Scientist: The target is the Streptomyces HTH-type transcriptional repressor YvoA: MAAESNSSPIDPSKIAYVYMQVADHIAARIASGDLRPGARLPGERDLGTEYGVAYLTARRAIRELRERGLVVTLPAKGTFVAYPPEPEAGSTPEQ

The starting antibody Fv, numbered sequentially along each chain, is: VH: EVQLVQSGAEVKKPGSSVKVSCKASGGTFRYSRFSWVRQAPGQGLEWMGVILPIFGLADYAQKFQGRVTITADESTSTAYMELSSLRSEDTAVYYCARSSTGLGYDVFDYWGQGTLVTVSS VL: NFMLTQPHSVSESPGKTVTISCTRSSGDIEIPKVQWYQQRPGSAPTTVIYRDDKRPSGVPDRFSGSIDSSSNSASLTISGLKTEDEADYYCQSEDENTKYLVFGGGTKLTVL

In silico complex, binder last:
Amino acid sequence: MAAESNSSPIDPSKIAYVYMQVADHIAARIASGDLRPGARLPGERDLGTEYGVAYLTARRAIRELRERGLVVTLPAKGTFVAYPPEPEAGSTPEQ
Amino acid sequence: EVQLVQSGAEVKKPGSSVKVSCKASGGTFRYSRFSWVRQAPGQGLEWMGVILPIFGLADYAQKFQGRVTITADESTSTAYMELSSLRSEDTAVYYCARSSTGLGYDVFDYWGQGTLVTVSS
Amino acid sequence: NFMLTQPHSVSESPGKTVTISCTRSSGDIEIPKVQWYQQRPGSAPTTVIYRDDKRPSGVPDRFSGSIDSSSNSASLTISGLKTEDEADYYCQSEDENTKYLVFGGGTKLTVL
């Protein structure tokens, strides 16, 4: 989890894109257990408010998290923390 | 090896409903995602909606909102799509398609064989 | 709403290279990732490219995907064409606002 002592966890002067910083911060909250599997994330506008960024920046951060497999999005239902990856078939040769 | 086996072809009258099944094997049903995609004769692919069994939540393309219901039964590892108020333009092959947890629902890694639904007046 | 526009058909000789375009009418082609599906006659689709340029296991490396931001389009390129590549090809992407999935109209590839 990024520290929040006297400033936002987002630093526009860093070389990393702002949406990546938002994604990394949320990923850290998932890794620490602050956001548990199955938990519903705030919507893009609420996340934007929370992190002090435009909602389109929050949207792009959520997309980054989806591509990492850390969240899943249902179009009209919202975004949820993913459960850990399941073992895939193909590891069992006896078939 | 993941397999998706769908129910057989159906002939329906306009105004009726159809329910197509998609039985999954070889993977974890609960954590996978299942979409339904249809294809009218000689036409392209059209996404209808998705279900995430672990959440018990489904979502639908706007065109089908109010006519389609997508459900899942974990005990039989089977996803279902029910389309009501059938019209002749609903004649199509209906496919189920799976996405694994790591790929997002928008990337399909396995497809069912398809189910032809014919709506004749 | 947006559309993904593909050429209706393309043809090329065995051993040659073909490129199938997929142009997005609104929104940024770079942001929602693009998938490509192959559908042989009478068969279900199979995935040949996902997330713009990645190949599933078992798909030959002669299949490749790319994005061109200036034309707001994606491309599927098939080199060393073989007769078994004759099929319909569909691109697919997501609406940024609604998150609904949209397929392109499809391209019939004929290998002559």
């Amino acid at each position: 989890m990024a520290a929040e002592s006297n400033s936002s966890p987002i630093d526009p002067s860093k070389i990393a894109y702002v949406y990546m910083q938002v994604a990394d911060h949320i990923a850290a909250r998932i890794a620490s257990g602050d956001l548990r599997p199955g938990a519903r994330l705030p919507g893009e506008r609420d996340l934007g408010t929370e992190y002090g960024v435009a909602y389109l920046t929050a949207r792009r951060a959520i997309r980054e998290l989806r591509e990492r497999g850390l969240v899943v999005t249902l179009p009209a239902k919202g975004t949820f923390v993913a459960y850990p990856p399941e073992p895939e078939a193909g590891s069992t040769p006896e078939q | 090896e993941v397999q998706l086996v769908q129910s057989g072809a159906e002939v329906k009258k306009p105004g009726s409903s159809v329910k197509v099944s998609c039985k999954a094997s070889g993977g974890t049903f609960r954590y996978s995602r299942f979409s339904w995609v249809r294809q009218a004769p000689g036409q392209g692919l059209e996404w209808m909606g998705v279900i995430l069994p672990i959440f018990g939540l489904a979502d639908y393309a706007q065109k089908f909102q109010g006519r389609v219901t997508i459900t899942a039964d974990e005990s039989t590892s089977t996803a279902y799509m029910e389309l009501s108020s059938l019209r002749s333009e609903d004649t199509a092959v209906y496919y189920c398609a799976r996405s694994s947890t790591g790929l997002g629902y928008d990337v399909f890694d396995y497809w069912g064989q398809g189910t032809l639904v014919t709506v004749s007046s | 709403n947006f559309m993904l526009t593909q050429p209706h058909s393309v043809s090329e000789s065995p051993g040659k290279t073909v490129t199938i375009s997929c142009t997005r009418s609104s929104g940024d082609i770079e942001i929602p990732k693009v998938q490509w599906y192959q559908q042989r006659p009478g068969s279900a689709p199979t995935t040949v490219i996902y997330r713009d340029d990645k190949r599933p296991s078992g798909v030959p490396d002669r299949f490749s995907g790319s994005i061109d931001s200036s034309s707001n389009s994606a491309s599927l390129t098939i080199s060393g064409l073989k007769t078994e590549d004759e099929a319909d090809y569909y691109c697919q992407s997501e609406d940024e606002n609604t998150k609904y999935l949209v397929f392109g109209g499809g391209t019939k590839l004929t290998v002559l």

All structures and mutation effects here are computed predictions, not measurements.

What does VH Y31N/G102L do?

Colleague: VH Y31 rests against target Y83, while VH G102 grazes target G69. The double mutant is a far better predicted binder and becomes the current lead. The pose shifts: N31 hydrogen-bonds to the target backbone at Y83 and P84, and L102 meets target P85. Either mutation could explain the gain.

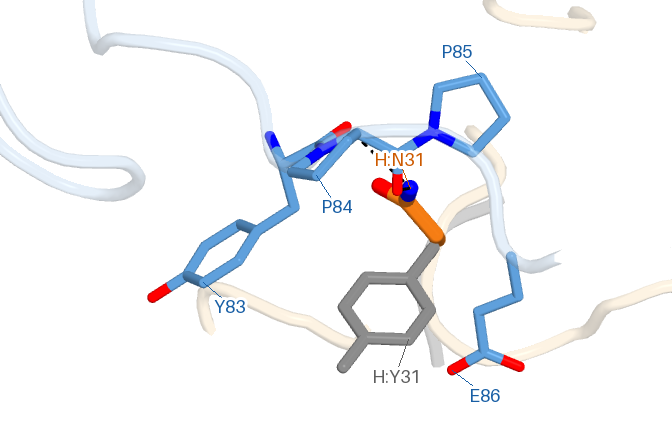
VH Y31N beside target Y83 through E86, with the old side chain gray, the new orange and the target blue. The close-ups each come from a single predicted structure, whose polar contacts are dashed; some don't hold up in repeat predictions, and the text doesn't count them.

Scientist: And VL T98H?

Colleague: The threonine only brushes target P75. This design ranks far worse than the current lead. Its pose is too uncertain to show why, though histidine may be too bulky here.

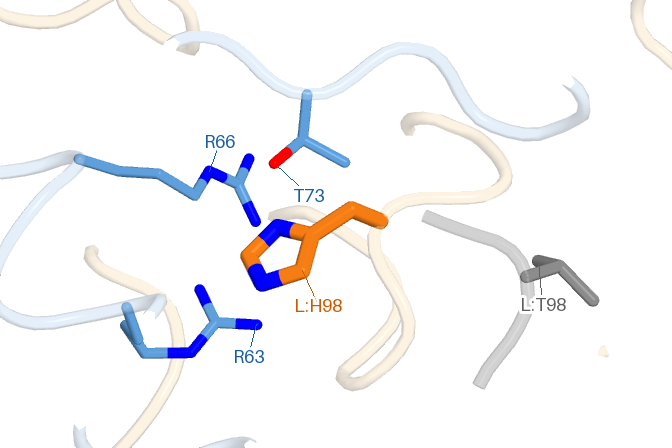
VL T98H overlaid on the earlier pose, near target R63, R66 and T73.

Scientist: What about VL N97D?

Colleague: The asparagine hydrogen-bonds to target R59. The mutation is predicted to strengthen binding and is kept. Aspartate forms a salt bridge with R59, probably helping by adding a complementary charge without extra bulk. VL K33 also gains a salt bridge to target E67.

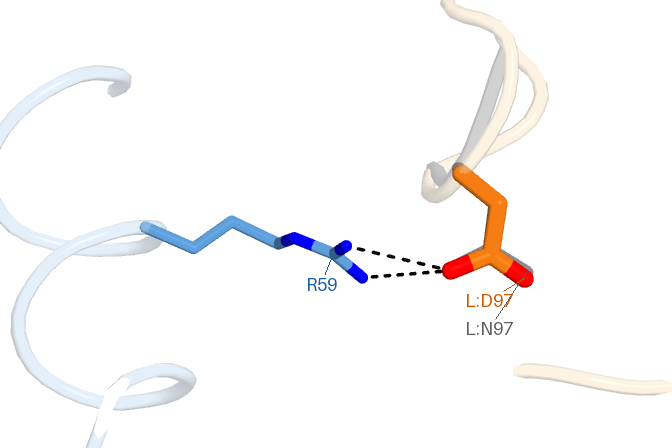
VL N97D beside target R59.

Scientist: How does VH F55I/Y105N fare?

Colleague: VH F55 nestles against target G38, V72, F80 and Y83, while VH Y105 skims target R66, T73 and P75. The pair scores far below the current lead. I55 retains only F80, while N105 touches target V72 and hydrogen-bonds to target R66 and the V71 backbone. Two aromatic rings go at once, so neither can be singled out.

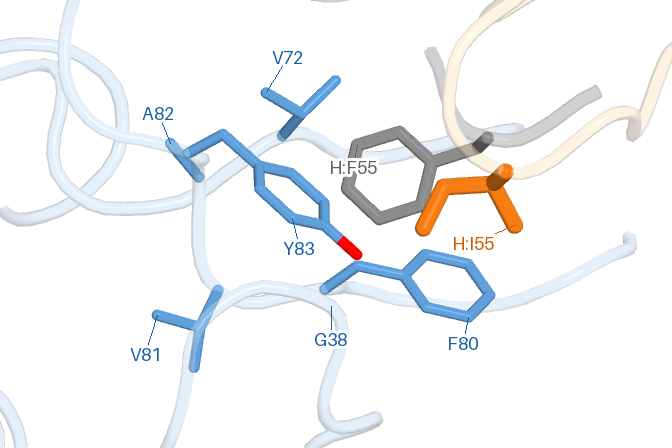
VH F55I among target G38, V72, F80 and Y83.

Scientist: And VH N31Y/F55L?

Colleague: VH N31 bonds to the backbone of target Y83 and P84, and VH F55 covers the patch just described. This is a much poorer predicted binder. Y31 lies against target Y83 and E86 without those bonds, L55 keeps only target F80, and VL loses polar links to target E67. The missing hydrogen bonds may matter, but the two mutations' effects cannot be separated.

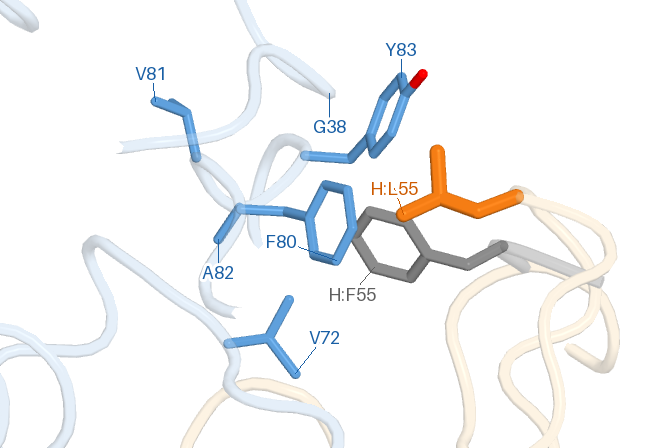
VH F55L among target G38, V72, F80 and Y83.

Scientist: What happens with VH D59W?

Colleague: The aspartate sits against target P75 and A76, hydrogen-bonding to the backbone of A76 and K77. Tryptophan ranks far worse and yields no reliable pose. A large ring plausibly cannot fit where a small polar group meets this loop.

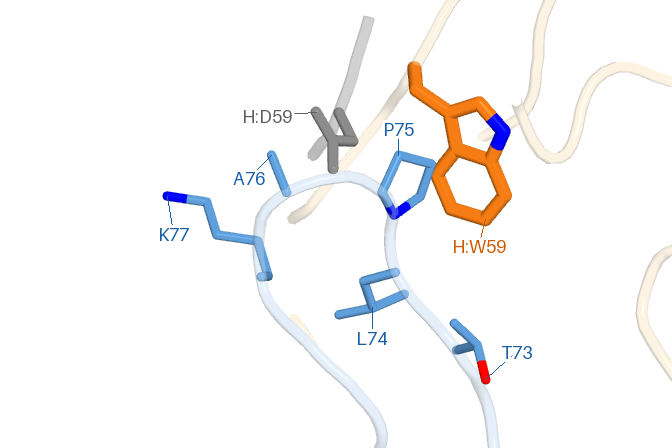
VH D59W beside target T73 through K77.

Scientist: What does VL P32Q do?

Colleague: The proline leans on target R63. Glutamine is predicted to weaken binding. It hardly reaches R63, and the salt bridge from VL K33 to target E67 disappears. New contacts from neighboring residues apparently do not make up for proline's packing or its restraint on the loop.

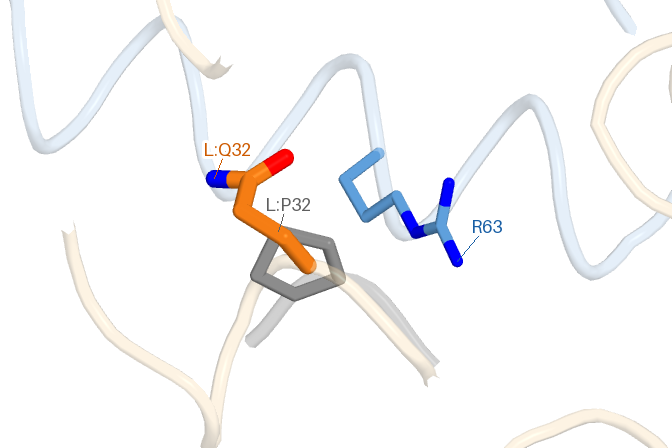
VL P32Q beside target R63.

Scientist: And VH D59E, at the aspartate bonded to the backbone of target A76 and K77?

Colleague: It scores level with the current lead, so aspartate stays. Glutamate lies along target L74, P75 and A76 and trades the backbone bonds for a salt bridge to K77, seemingly an even exchange.

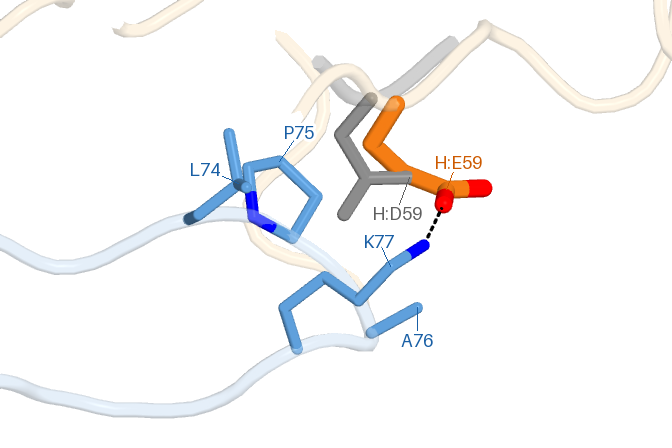
VH D59E beside target L74 through K77.

Scientist: How about VH L102N?

Colleague: In the current lead, the leucine makes only glancing contact with target E67 and P85. The ranking is essentially unchanged, and leucine stays. Asparagine also just grazes P85, suggesting that hydrophobic packing here contributes little.

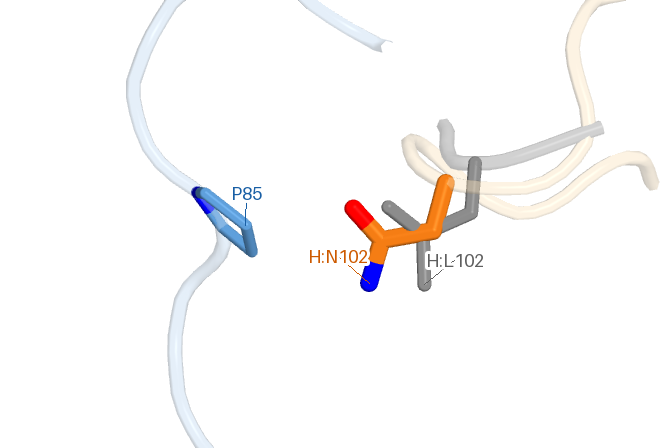
VH L102N near target P85.

Scientist: What about VL I31W?

Colleague: The isoleucine rests on target R60. Tryptophan makes a poorer predicted binder. It settles on target R63, which loses its contact with VL P32 and its salt bridge to VL E94. The ring probably disrupts that arginine's partnerships, even though VL E96 gains a bridge to it.

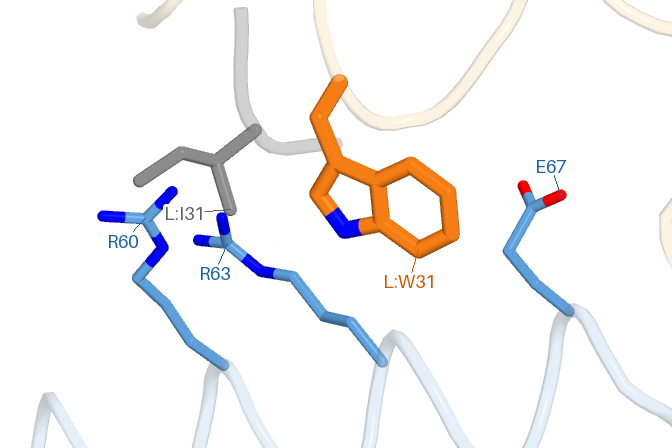
VL I31W near target R60, R63 and E67.

Scientist: And VL K99R?

Colleague: The lysine forms a salt bridge with target E44, touches T73 and P75, and sits near R59. Arginine scores below the current lead. It keeps those contacts but also brings its positive charge near target R63 and R66, so added repulsion is the likely cost.

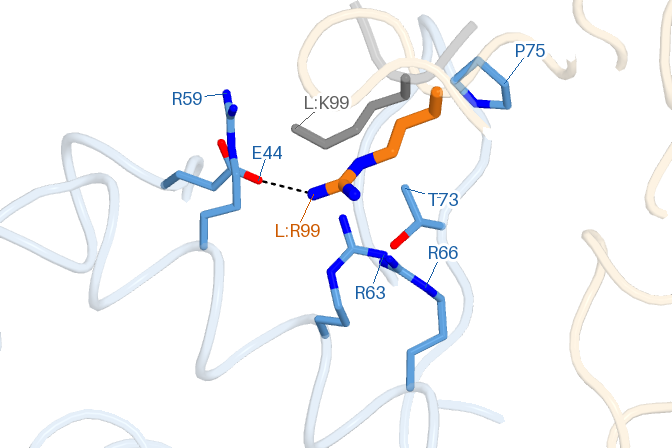
VL K99R among target E44, R59, R63 and R66.

Scientist: What comes of VH R33Y?

Colleague: The arginine lies against target V72. Tyrosine ranks better, and this design becomes the current lead. It keeps the V72 contact and hydrogen-bonds to the backbone of target T73, a residue that VH Y105 now touches in place of VL K99. A ring tipped with a hydroxyl likely suits a strand offering both hydrophobic surface and exposed backbone.

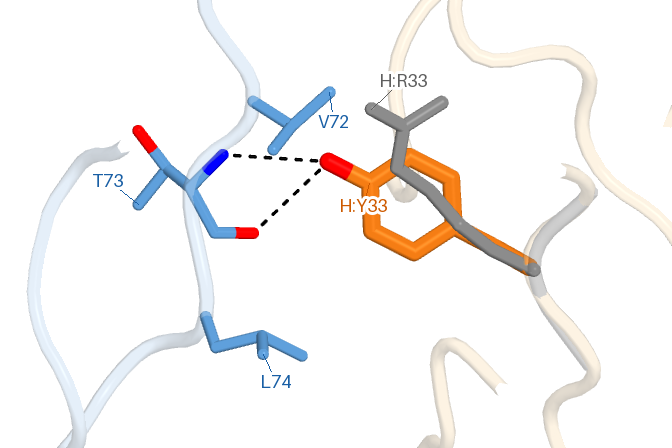
VH R33Y beside target V72, T73 and L74, with the old binder overlaid on the new pose.

Scientist: How does VL E94D compare?

Colleague: The glutamate forms salt bridges with target R63 and R66. Shortening it is predicted to weaken binding. Both bridges survive, so the local contacts don't explain the result, although VH N31 loses its bond to the target Y83 backbone.

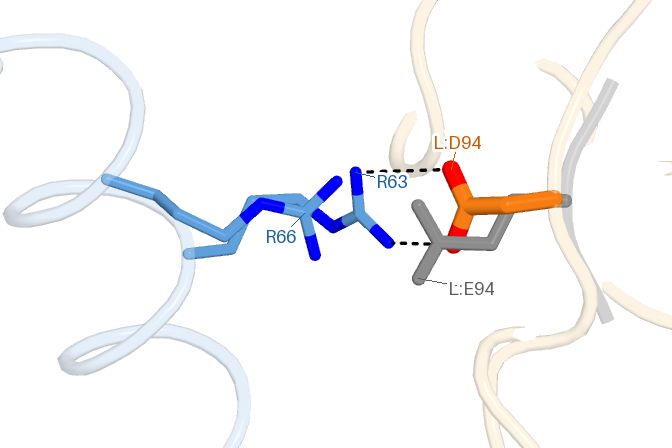
VL E94D beside target R63 and R66.

Scientist: And VH T28I?

Colleague: The threonine lightly brushes target E86 and E88. Isoleucine ranks about the same and is not kept. It contacts both more fully, and its backbone hydrogen-bonds to E88, but a hydrophobic side chain may gain little beside an acidic loop.

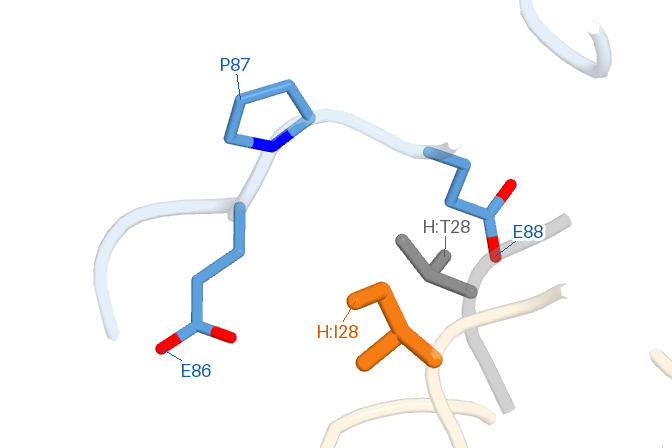
VH T28I near target E86, P87 and E88.

Scientist: What about VH F55M, at the ring touching target G38, V72, F80 and Y83?

Colleague: Predicted binding holds steady, and phenylalanine stays. Methionine keeps the F80 and Y83 contacts, so a flexible chain seems able to stand in for the ring.

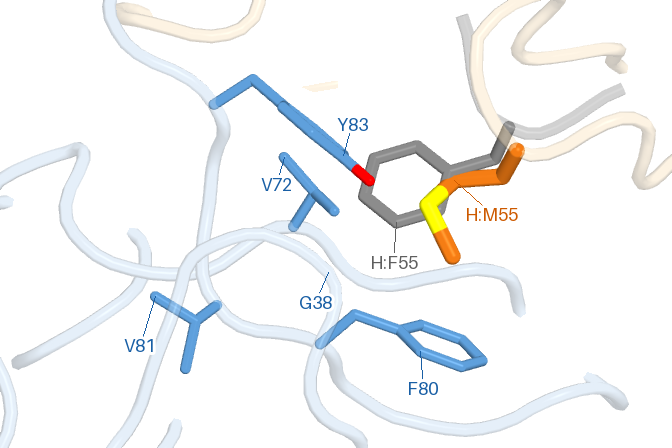
VH F55M among target G38, V72, F80 and Y83.

Scientist: What does VL Y100V do?

Colleague: The tyrosine sits against target P75. Valine scores on a par with the current lead, which stands. It has no consistent target contact, suggesting that the tyrosine's contact is dispensable.

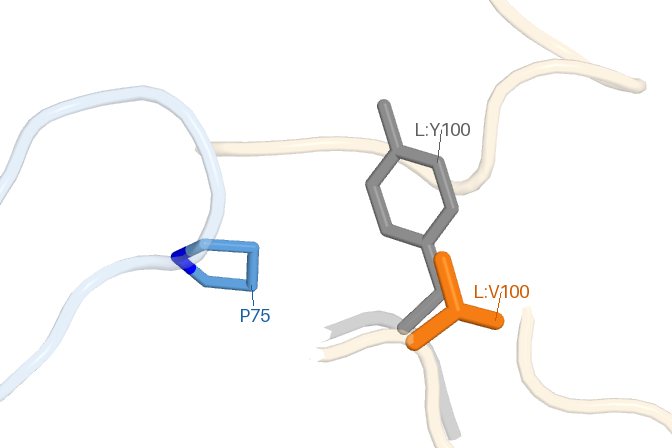
VL Y100V near target P75.

Scientist: And VH F55Q, again at the ring on the target patch around F80?

Colleague: It is a comparable predicted binder and is not adopted. Glutamine touches only F80, just as isoleucine and leucine do. Reduced packing alone therefore seems unable to explain those double mutants. Their partner mutations, or branching nearer the backbone, may be responsible, though they also lack VH Y33.

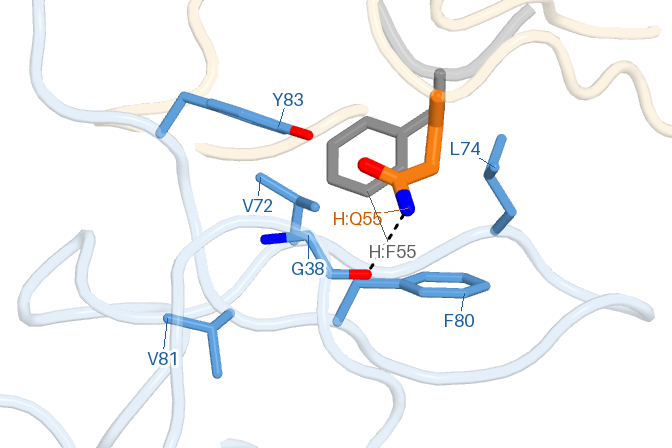
VH F55Q among target G38, V72, F80 and Y83.

Scientist: How about VL I31N?

Colleague: The isoleucine still rests on target R60. Asparagine ranks about equally, leaving the current lead in place. Like tryptophan it moves to target R63, but it spares that residue's contacts with VL P32 and E94. This points to bulk as tryptophan's likely problem.

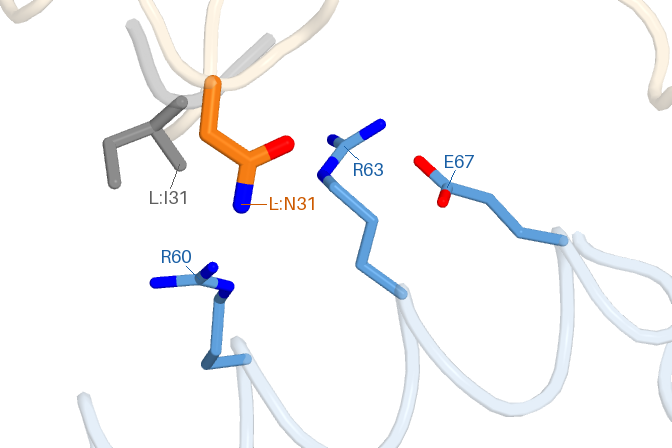
VL I31N near target R60, R63 and E67.

Scientist: Which design is best overall?

Colleague: The one carrying VH Y31N/R33Y/G102L and VL N97D. It ranks far better than the start and has a confidently predicted interface: VH: EVQLVQSGAEVKKPGSSVKVSCKASGGTFRNSYFSWVRQAPGQGLEWMGVILPIFGLADYAQKFQGRVTITADESTSTAYMELSSLRSEDTAVYYCARSSTLLGYDVFDYWGQGTLVTVSS VL: NFMLTQPHSVSESPGKTVTISCTRSSGDIEIPKVQWYQQRPGSAPTTVIYRDDKRPSGVPDRFSGSIDSSSNSASLTISGLKTEDEADYYCQSEDEDTKYLVFGGGTKLTVL

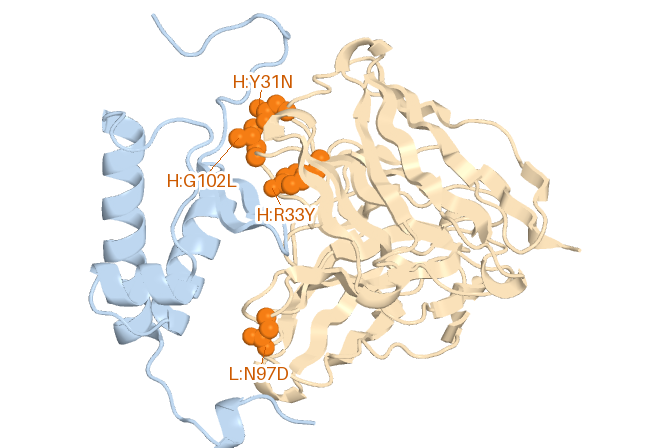
The final complex, with the target pale blue, the binder pale orange and the side chains changed from the start as orange spheres.

Scientist: So what does this target want from a binder?

Colleague: On the VH side, the predictions favor hydrophobic packing combined with hydrogen bonds to the target backbone. Tyrosine at VH 33 supplies both at target V72 and T73. VH L52, I54, F55 and L57 cover the surface around target V72, L74, F80 and Y83, although VH 55 also accepts methionine or glutamine. VH 59 suits either acidic residue beside target A76 and K77. Asparagine at VH 31 reaches the backbone of target Y83 and P84, but its apparent benefit is never isolated.

On the VL side, they favor acids facing the target's helical arginines: aspartate at VL 97 for R59, and glutamate rather than aspartate at VL 94 for R63 and R66. Proline is preferred to glutamine at VL 32, and lysine to arginine at VL 99, where it pairs with target E44 amid positive charges.

The predictions argue against tryptophan at VH 59 or VL 31, histidine at VL 98, and the pairs VH F55I/Y105N and VH N31Y/F55L. The single substitutions at VH 28, VH 102 and VL 100 make little difference, so a contact gained or lost need not change predicted binding.